# An antibody Fv against the antitoxin HigA

The binder covers a mostly helical surface of HigA, the bacterial addiction module antidote protein. A cluster of glutamates lies beside a hydrophobic patch of methionine, phenylalanine and leucine, and loops bearing arginine and lysine flank the site.

Target sequence: MKMKTRTRKPTSVGEMLNEEFLIPLKLTQKVFADHLGVDVKTINRLINGRTSVTATLALKIASALGTTPEFWMNLQIATDLWELQNTKIKLPGQISA

Starting antibody Fv: VH: EVQLQESGAELMKPGASVKISCKATGYDVTMRRVEWIKQRPGHSLEWIGEILAINGIIYYNEKVKGKVTFTADASSNTAYMQLSSLTSEDSAVYYCARRSGYIGYWGQGTTLTVSS VL: DIELTQSPATLSVTPGDSVSLSCRASQSVNKYLHWYQQKSHESPRLLIKYASERASGIPSRFSGSGSGTDFTLSINSVETEDFGVYFCQQVNSKPYTFGGGTKLDIK

The two are predicted to dock like this:
């Protein structure tokens, strides 16, 4: 399978969470983190792109915001693969049957 | 770069329906809120509503409920607003816009004229 | 719906004058108020976000102030390119209403 170069950077988990949920709902990172029962630094790092969303955190975010947890995990997958496509990573050959 | 390109001017008769398009470039239109705004000649701007297509979040201003329908198509990267049962009160310029907390990107506007 | 009342409706000034445009909300919108400029036959352009933050690329002669119900857009030393209509918009609660606009005429 050949990897294709994307012409657009995917929307990140942090970008989606902050711009399309927290800001419109007028929630600070602190208020949101308190609602989830997590440290505000966890939310801050996620929004700033310093960490990936974990399955546990995706489940908490989804419950709070009325989405599926898969929604958040799929954003992370798209971002991770985009970033790798723009590096010079060497891929192994397909294993012969 | 982010751009919103709307469909061209429309001349319509009362009672008809029209679908105004808003094609985005530089980002995935289904992943950000698209807002629609009406401006009648000599009037202020009127917020019609918004759609966040990826999550199915749609809000219509109560004043336009039943008049408008928002959709978006991921394959063409285009948002749409359909207006039904047109009257002369629907004659206006219609803008699509991208908003998170404020509107940073506007379409160029679509002029709709409804006359007999 | 939150009503925004802008005054004056029209303001005629000589280039170089300093002006203040008023936007008053029918109930508190905290800092969730934005200002836009619309020149003839153009789309609106964001000037000030969240009452007082200048948008990217906006000249420093534009400034905003206020919170709650009373907001002001100030233009220090008006220039000829400032001609147009200025709108405030609240985004505290839906529907996100606009004010009626202030037309700035330059003589």
């Amino acid at each position: 399978m050949k990897m294709k170069t994307r012409t657009r950077k995917p929307t990140s988990v942090g970008e989606m969470l902050n711009e399309e949920f927290l800001i419109p709902l007028k929630l600070t990172q602190k208020v949101f983190a308190d609602h989830l029962g997590v440290d505000v630094k966890t939310i801050n790092r996620l929004i700033n792109g310093r960490t990936s969303v974990t399955a546990t955190l995706a489940l908490k975010i989804a419950s709070a915001l009325g989405t599926t947890p898969e929604f958040w995990m799929n954003l992370q997958i798209a971002t991770d693969l985009w970033e790798l496509q723009n590096t010079k990573i060497k891929l192994p050959g397909q294993i012969s049957a | 770069e982010v751009q919103l390109q709307e469909s061209g001017a429309e001349l319509m008769k009362p009672g008809a329906s029209v679908k105004i398009s808003c094609k985005a470039t530089g980002y995935d239109v289904t992943m950000r809120r698209v807002e629609w705004i009406k401006q009648r000649p000599g009037h202020s701007l009127e917020w019609i509503g918004e759609i966040l297509a990826i999550n199915g979040i749609i809000y219509y201003n109560e004043k336009v409920k039943g008049k408008v329908t928002f959709t978006a198509d991921a394959s063409s990267n285009t948002a749409y607003m359909q207006l039904s049962s047109l009257t002369s009160e629907d004659s206006a310029v219609y803008y699509c816009a991208r908003r998170s907390g404020y509107i940073g990107y506007w379409g160029q506007g679509t002029t709709l004229t409804v006359s007999s | 719906d939150i009503e925004l009342t802008q005054s004056p409706a029209t303001l005629s000034v000589t280039p170089g004058d300093s002006v203040s445009l008023s936007c008053r909300a029918s109930q508190s919108v905290n800092k969730y108020l934005h200002w836009y400029q619309q020149k003839s036959h153009e789309s609106p352009r964001l000037l000030i976000k969240y009452a007082s933050e200048r948008a990217s690329g906006i000249p420093s002669r534009f400034s905003g102030s206020g919170s709650g119900t009373d907001f002001t857009l100030s233009i220090n030393s008006v220039e000829t390119e400032d001609f147009g209509v200025y709108f405030c918009q609240q985004v505290n609660s839906k529907p996100y209403t606009f004010g009626g606009g202030t037309k700035l005429d330059i003589k």

Heavy-chain residues carry the prefix H: and light-chain residues L:, while HigA residues have no prefix. Numbering is sequential along each chain. All structures and effects on binding described here are computed, not measured. Each trial makes one change to the incumbent, the best design so far.

In the starting model, H:R32 and H:R33 of CDR-H1 face the glutamates E15 and E20, and H:S100 of CDR-H3 hydrogen-bonds to E19. H:M31 rests against T11, M16 and L75, while H:I54 and H:N55 of CDR-H2 cover F71. The light chain meets K26 through L:Y32 and L:V91.

## 1. R to F at position H:33

Of the two, the incumbent and the variant with R to F at position H:33, the better predicted binder is the incumbent, by a wide margin.

H:R33 forms a salt bridge with E20, hydrogen-bonds to its backbone and lies against E20 and P24. The arginine's own main chain also bonds to E20. Phenylalanine offers a surface that might suit a proline, but it has no charge or side-chain donor for a glutamate. The variant has no reliable modelled placement on HigA, which suggests that nonpolar contact cannot replace the polar interactions.

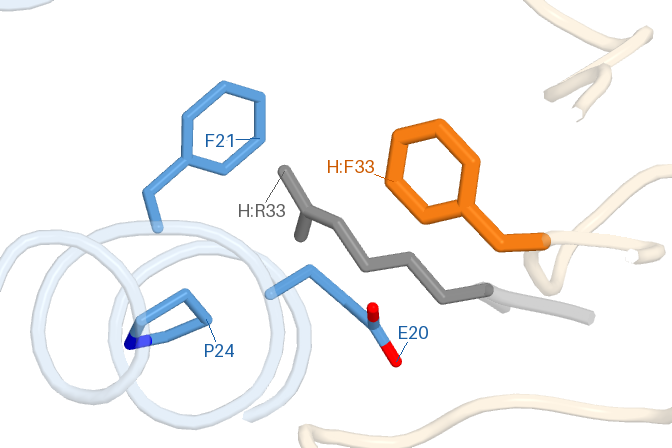
R to F at position H:33 beside E20, F21 and P24, with the old side chain in gray, the new one in orange and target residues in blue. Here and below, any dashes link polar atoms that lie close in one sampled model; the description keeps to bonds found in a majority of the models.

## 2. R to L at position H:32

If the binder takes on R to L at position H:32, its engagement with HigA is predicted to be severely impaired.

This neighbouring CDR-H1 arginine lies against E15 and E20 and forms salt bridges with both. A guanidinium group suits such a place because it can share its charge and hydrogen bonds between carboxylates. Leucine is shorter and neutral, and with it no convincing complex emerges. The likely cause is that the acidic cluster loses a counter-charge. The incumbent stays.

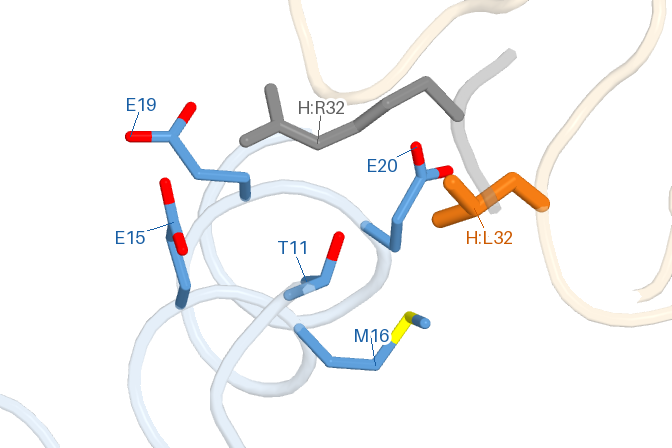
R to L at position H:32, with T11, E15, M16, E19 and E20.

## 3. D to E at position H:28

The predicted verdict on D to E at position H:28 is essentially unchanged binding.

H:D28, in CDR-H1, only grazes R8. Glutamate carries the same charge one methylene farther out, where it forms a salt bridge with R6 and hydrogen-bonds to the side chain and backbone of T11. These additions bring no clear advantage, perhaps because the cost of ordering and desolvating flexible groups offsets them. The aspartate is retained.

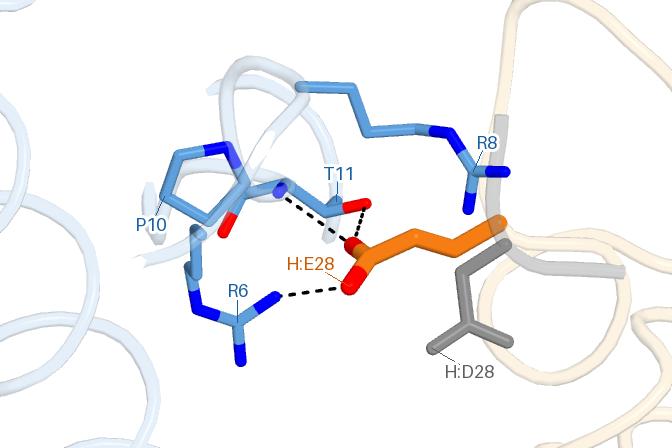
D to E at position H:28, with R6, R8, P10 and T11.

## 4. R to N at position H:99

Between the incumbent and the variant with R to N at position H:99, neither is clearly the better predicted binder.

This CDR-H3 residue has only marginal contact with E20, whether it is arginine or asparagine. Nearby, H:R32 gains a salt bridge with E19 but stops packing on E15, and H:S100 trades its hydrogen bond to the E19 backbone for one to E20. H:M31 loses contact with L75. The rearrangements seem to balance, and the charge at H:99 appears dispensable. The change is not adopted.

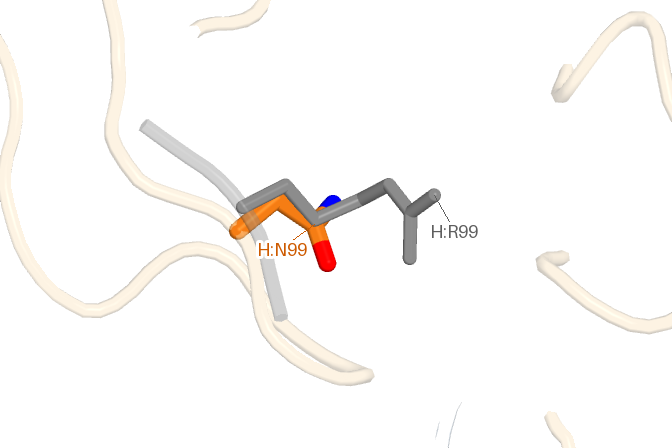
R to N at position H:99, with no target residue close enough to be drawn.

## 5. R to Y at position H:99

With R to Y at position H:99, the binder's engagement with HigA is expected to be greatly weakened.

The arginine hardly reaches E20, yet the tyrosine variant cannot be placed on the target with any certainty. Loss of charge is an unlikely explanation, since asparagine is tolerated. A broad, rigid ring may instead crowd its neighbours or reshape CDR-H3, although the contacts do not establish this. H:R99 remains.

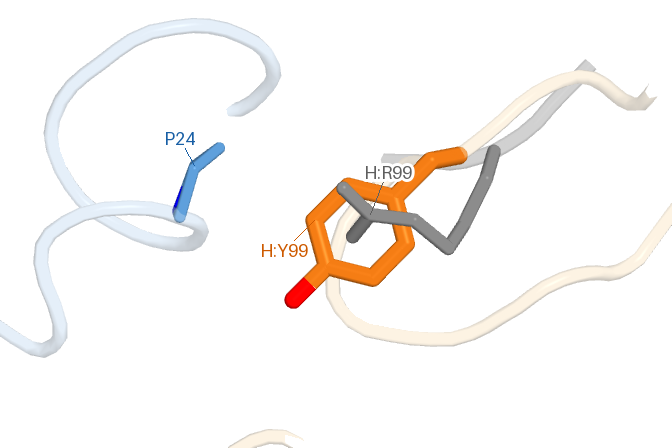
R to Y at position H:99, with P24.

## 6. Y to W at position L:32

For Y to W at position L:32, the computed verdict is binding much as before.

The CDR-L1 tyrosine lies against K26, and tryptophan does the same. An aromatic face is a natural partner for the long aliphatic stem of lysine, and either ring appears sufficient. Elsewhere, H:R32 loses its packing against E15, with little apparent consequence. The incumbent keeps its tyrosine.

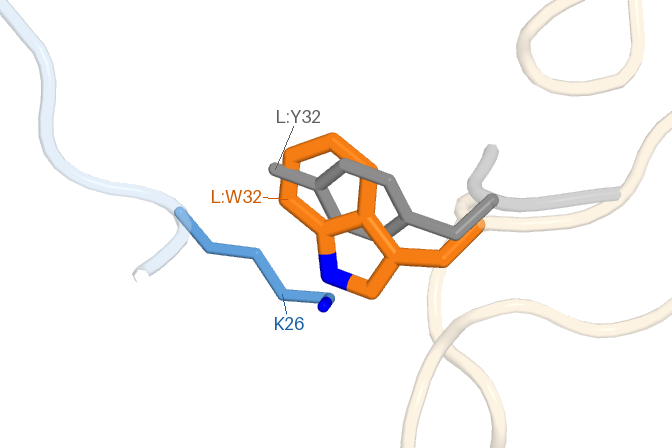
Y to W at position L:32, with K26.

## 7. R to H at position H:33

Set against the variant with R to H at position H:33, the incumbent is by far the better predicted binder.

Histidine can donate a hydrogen bond, as phenylalanine cannot, but it is shorter than arginine and mostly uncharged at neutral pH. It is therefore poorly equipped to reproduce the salt bridge to E20 and the bond to its backbone. Again no dependable binding geometry is found, which points to a need for charge, reach or both.

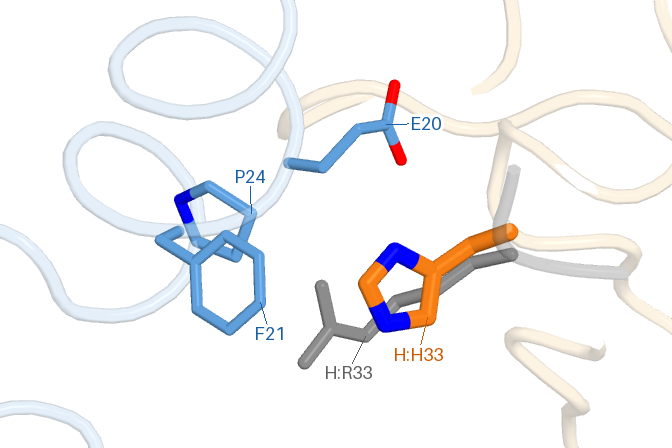
R to H at position H:33, with E20, F21 and P24.

## 8. T to I at position H:30

If the binder takes on T to I at position H:30, its predicted engagement with HigA is enhanced.

Neither residue makes a persistent contact with the target. The differences lie elsewhere in CDR-H1, where H:D28 gains a salt bridge with R8 and H:M31 loses contact with L75. Isoleucine keeps the β-branching of threonine but replaces its hydroxyl with hydrocarbon, and may settle the loop in a more favorable shape. Any such effect is indirect and only inferred. The H:I30 variant becomes the incumbent.

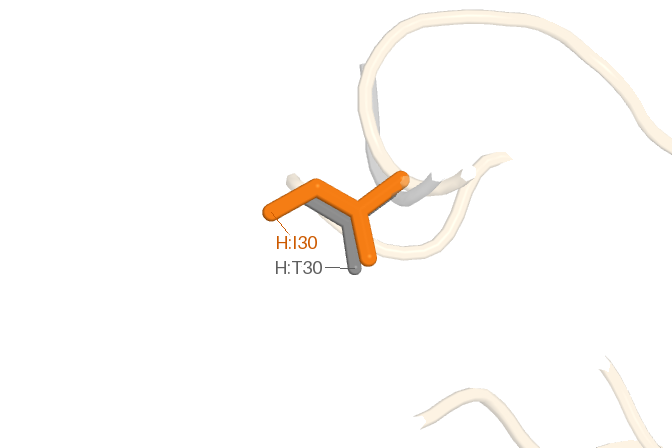
T to I at position H:30, with no target residue close enough to be drawn.

## 9. L to M at position H:52

The predicted verdict on L to M at position H:52 is sharply reduced binding.

In the incumbent, H:L52 of CDR-H2 sits against E20 and F21. Methionine keeps these contacts and extends to M16, while H:M31 regains L75 and H:R33 stops packing on E20. The contacts alone do not account for so large a setback. Possibly the longer, flexible chain fits less well than branched leucine beside the E20 salt bridges. The leucine stays.

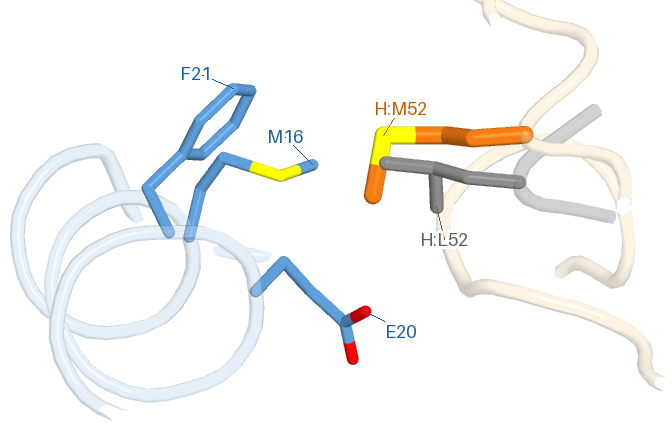
L to M at position H:52, with M16, E20 and F21.

## 10. L to V at position H:52

Of the incumbent and the variant with L to V at position H:52, the incumbent is predicted to bind better.

Valine, one carbon shorter, loses F21 and only brushes E20. Packing is also lost between H:M31 and T11, H:R33 and E20, and H:N55 and F71. A new salt bridge from H:R32 to E19 and contact between framework residue H:N77 and R8 do not appear to compensate. Together with methionine, this result suggests that the site selects for leucine's size and shape as well as its hydrophobicity.

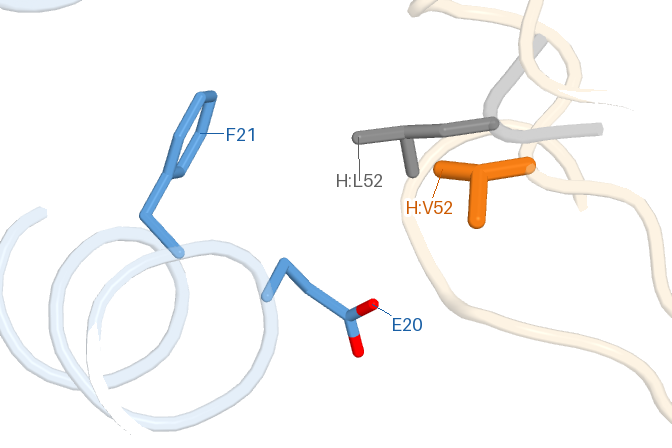
L to V at position H:52, with E20 and F21.

## 11. N to L at position H:55

With N to L at position H:55, engagement with HigA is expected to be strengthened.

The CDR-H2 asparagine holds a polar amide against the ring of F71. Leucine is similar in size and branching but has a nonpolar side chain, and it contacts F21 as well as F71. The gain plausibly comes from covering more of the aromatic patch with a group that is easier to remove from water. This variant, carrying both H:I30 and H:L55, becomes the incumbent.

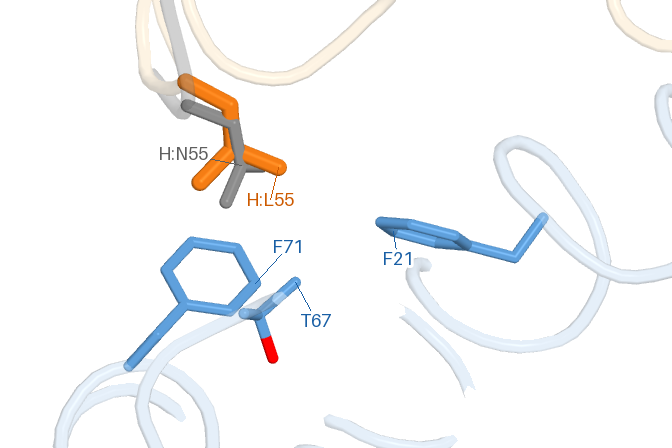
N to L at position H:55, with F21, T67 and F71.

## 12. D to N at position H:28

For D to N at position H:28, the computed verdict is reduced binding.

In this incumbent, H:D28 forms a salt bridge with R8. Asparagine has nearly the same shape without the charge. It hydrogen-bonds to R8 and rests against it, and H:N77 also comes into contact with R8, but the ion pair is gone. Since glutamate is tolerated in trial 3, albeit in an earlier design, negative charge seems to matter more here than exact length. The aspartate is kept.

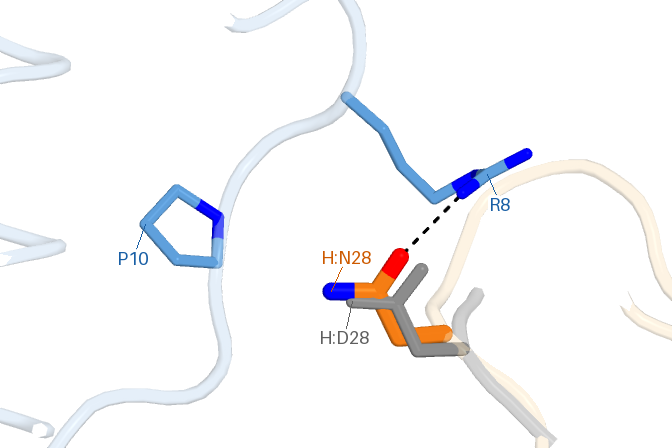
D to N at position H:28, with R8 and P10.

## 13. V to I at position H:29

Of the two, the incumbent and the variant with V to I at position H:29, neither is predicted to bind appreciably better.

Both are β-branched hydrophobic residues, and neither holds a lasting contact with HigA. CDR-H1 seems to accommodate the extra carbon without altering the interface, in contrast to the indirect effect at neighbouring H:30. The valine remains.

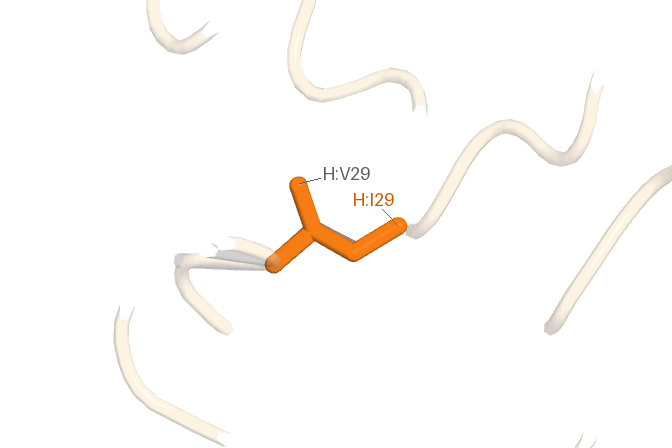
V to I at position H:29, with no target residue close enough to be drawn.

## 14. N to Q at position L:92

If the binder takes on N to Q at position L:92, its engagement with HigA will likely be preserved.

This CDR-L3 residue hydrogen-bonds to K26 through its own main chain, and the bond persists with glutamine. Lengthening the side chain leaves the bonding atoms in place, which probably explains the indifference. The change is not carried forward.

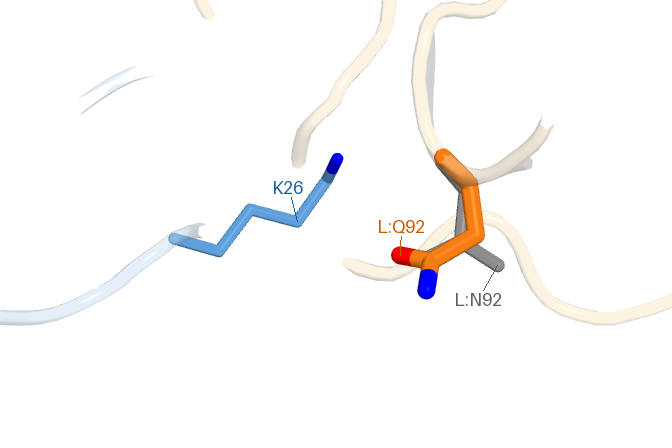
N to Q at position L:92, with K26.

## 15. R to Q at position H:33

The predicted verdict on R to Q at position H:33 is greatly reduced binding.

H:R33 still holds E20 through a salt bridge and hydrogen bonds. Glutamine is flexible and a good donor, but it is neutral and shorter, and the variant has no trustworthy docked arrangement. Aromatic, imidazole and amide replacements thus fare alike, suggesting that E20 needs a positive charge on a long side chain. The incumbent stands.

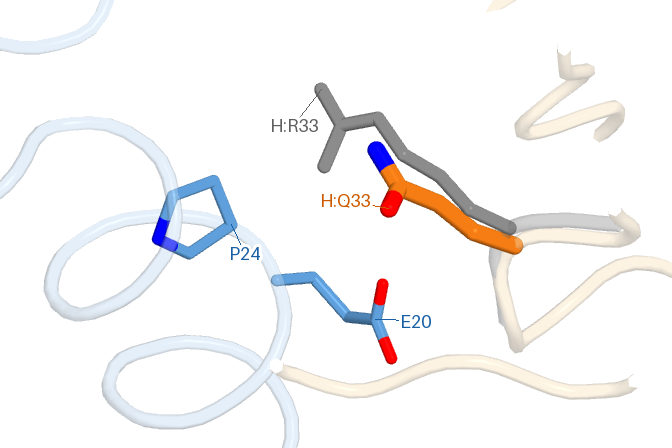
R to Q at position H:33, with E20 and P24.

## The resulting design

The best design is the one from trial 11, which carries T to I at position H:30 and N to L at position H:55. It is predicted to bind far better than the starting Fv, and its interface is modelled with confidence.

Final sequences: VH: EVQLQESGAELMKPGASVKISCKATGYDVIMRRVEWIKQRPGHSLEWIGEILAILGIIYYNEKVKGKVTFTADASSNTAYMQLSSLTSEDSAVYYCARRSGYIGYWGQGTTLTVSS VL: DIELTQSPATLSVTPGDSVSLSCRASQSVNKYLHWYQQKSHESPRLLIKYASERASGIPSRFSGSGSGTDFTLSINSVETEDFGVYFCQQVNSKPYTFGGGTKLDIK

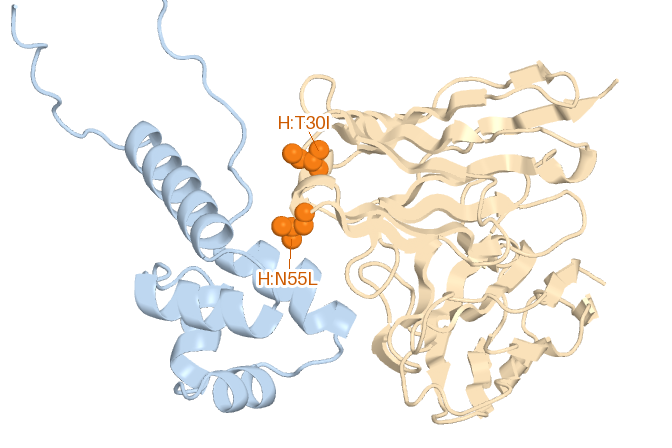
The whole final complex, with the target in pale blue, the binder in pale orange and the side chains that differ from the start as orange spheres.

## What HigA asks of a binder

The predictions favor a charged core, with H:R32 bridging E15 and E20 and H:R33 securing E20. Alongside it, H:S100 hydrogen-bonds to E19. At the edge of the site they favor an acidic residue at H:28, where aspartate pairs with R8.

The hydrophobic patch is best served in the models by closely fitting aliphatic side chains: leucine at H:52, and leucine at H:55 against F21 and F71. H:I54 on F71 and H:M31 on T11, M16 and L75 complete this cover, though neither is varied here. Isoleucine is favored at H:30, apparently for its effect on the loop. K26 accepts either tyrosine or tryptophan at L:32, together with main-chain hydrogen bonds from L:V91 and L:N92.

The predictions argue against neutral replacements for H:R32, H:R33 or H:D28, against methionine or valine at H:52, and against tyrosine at H:99. Extra contacts alone are a poor guide on this surface, where matched charge and shape appear to count for more.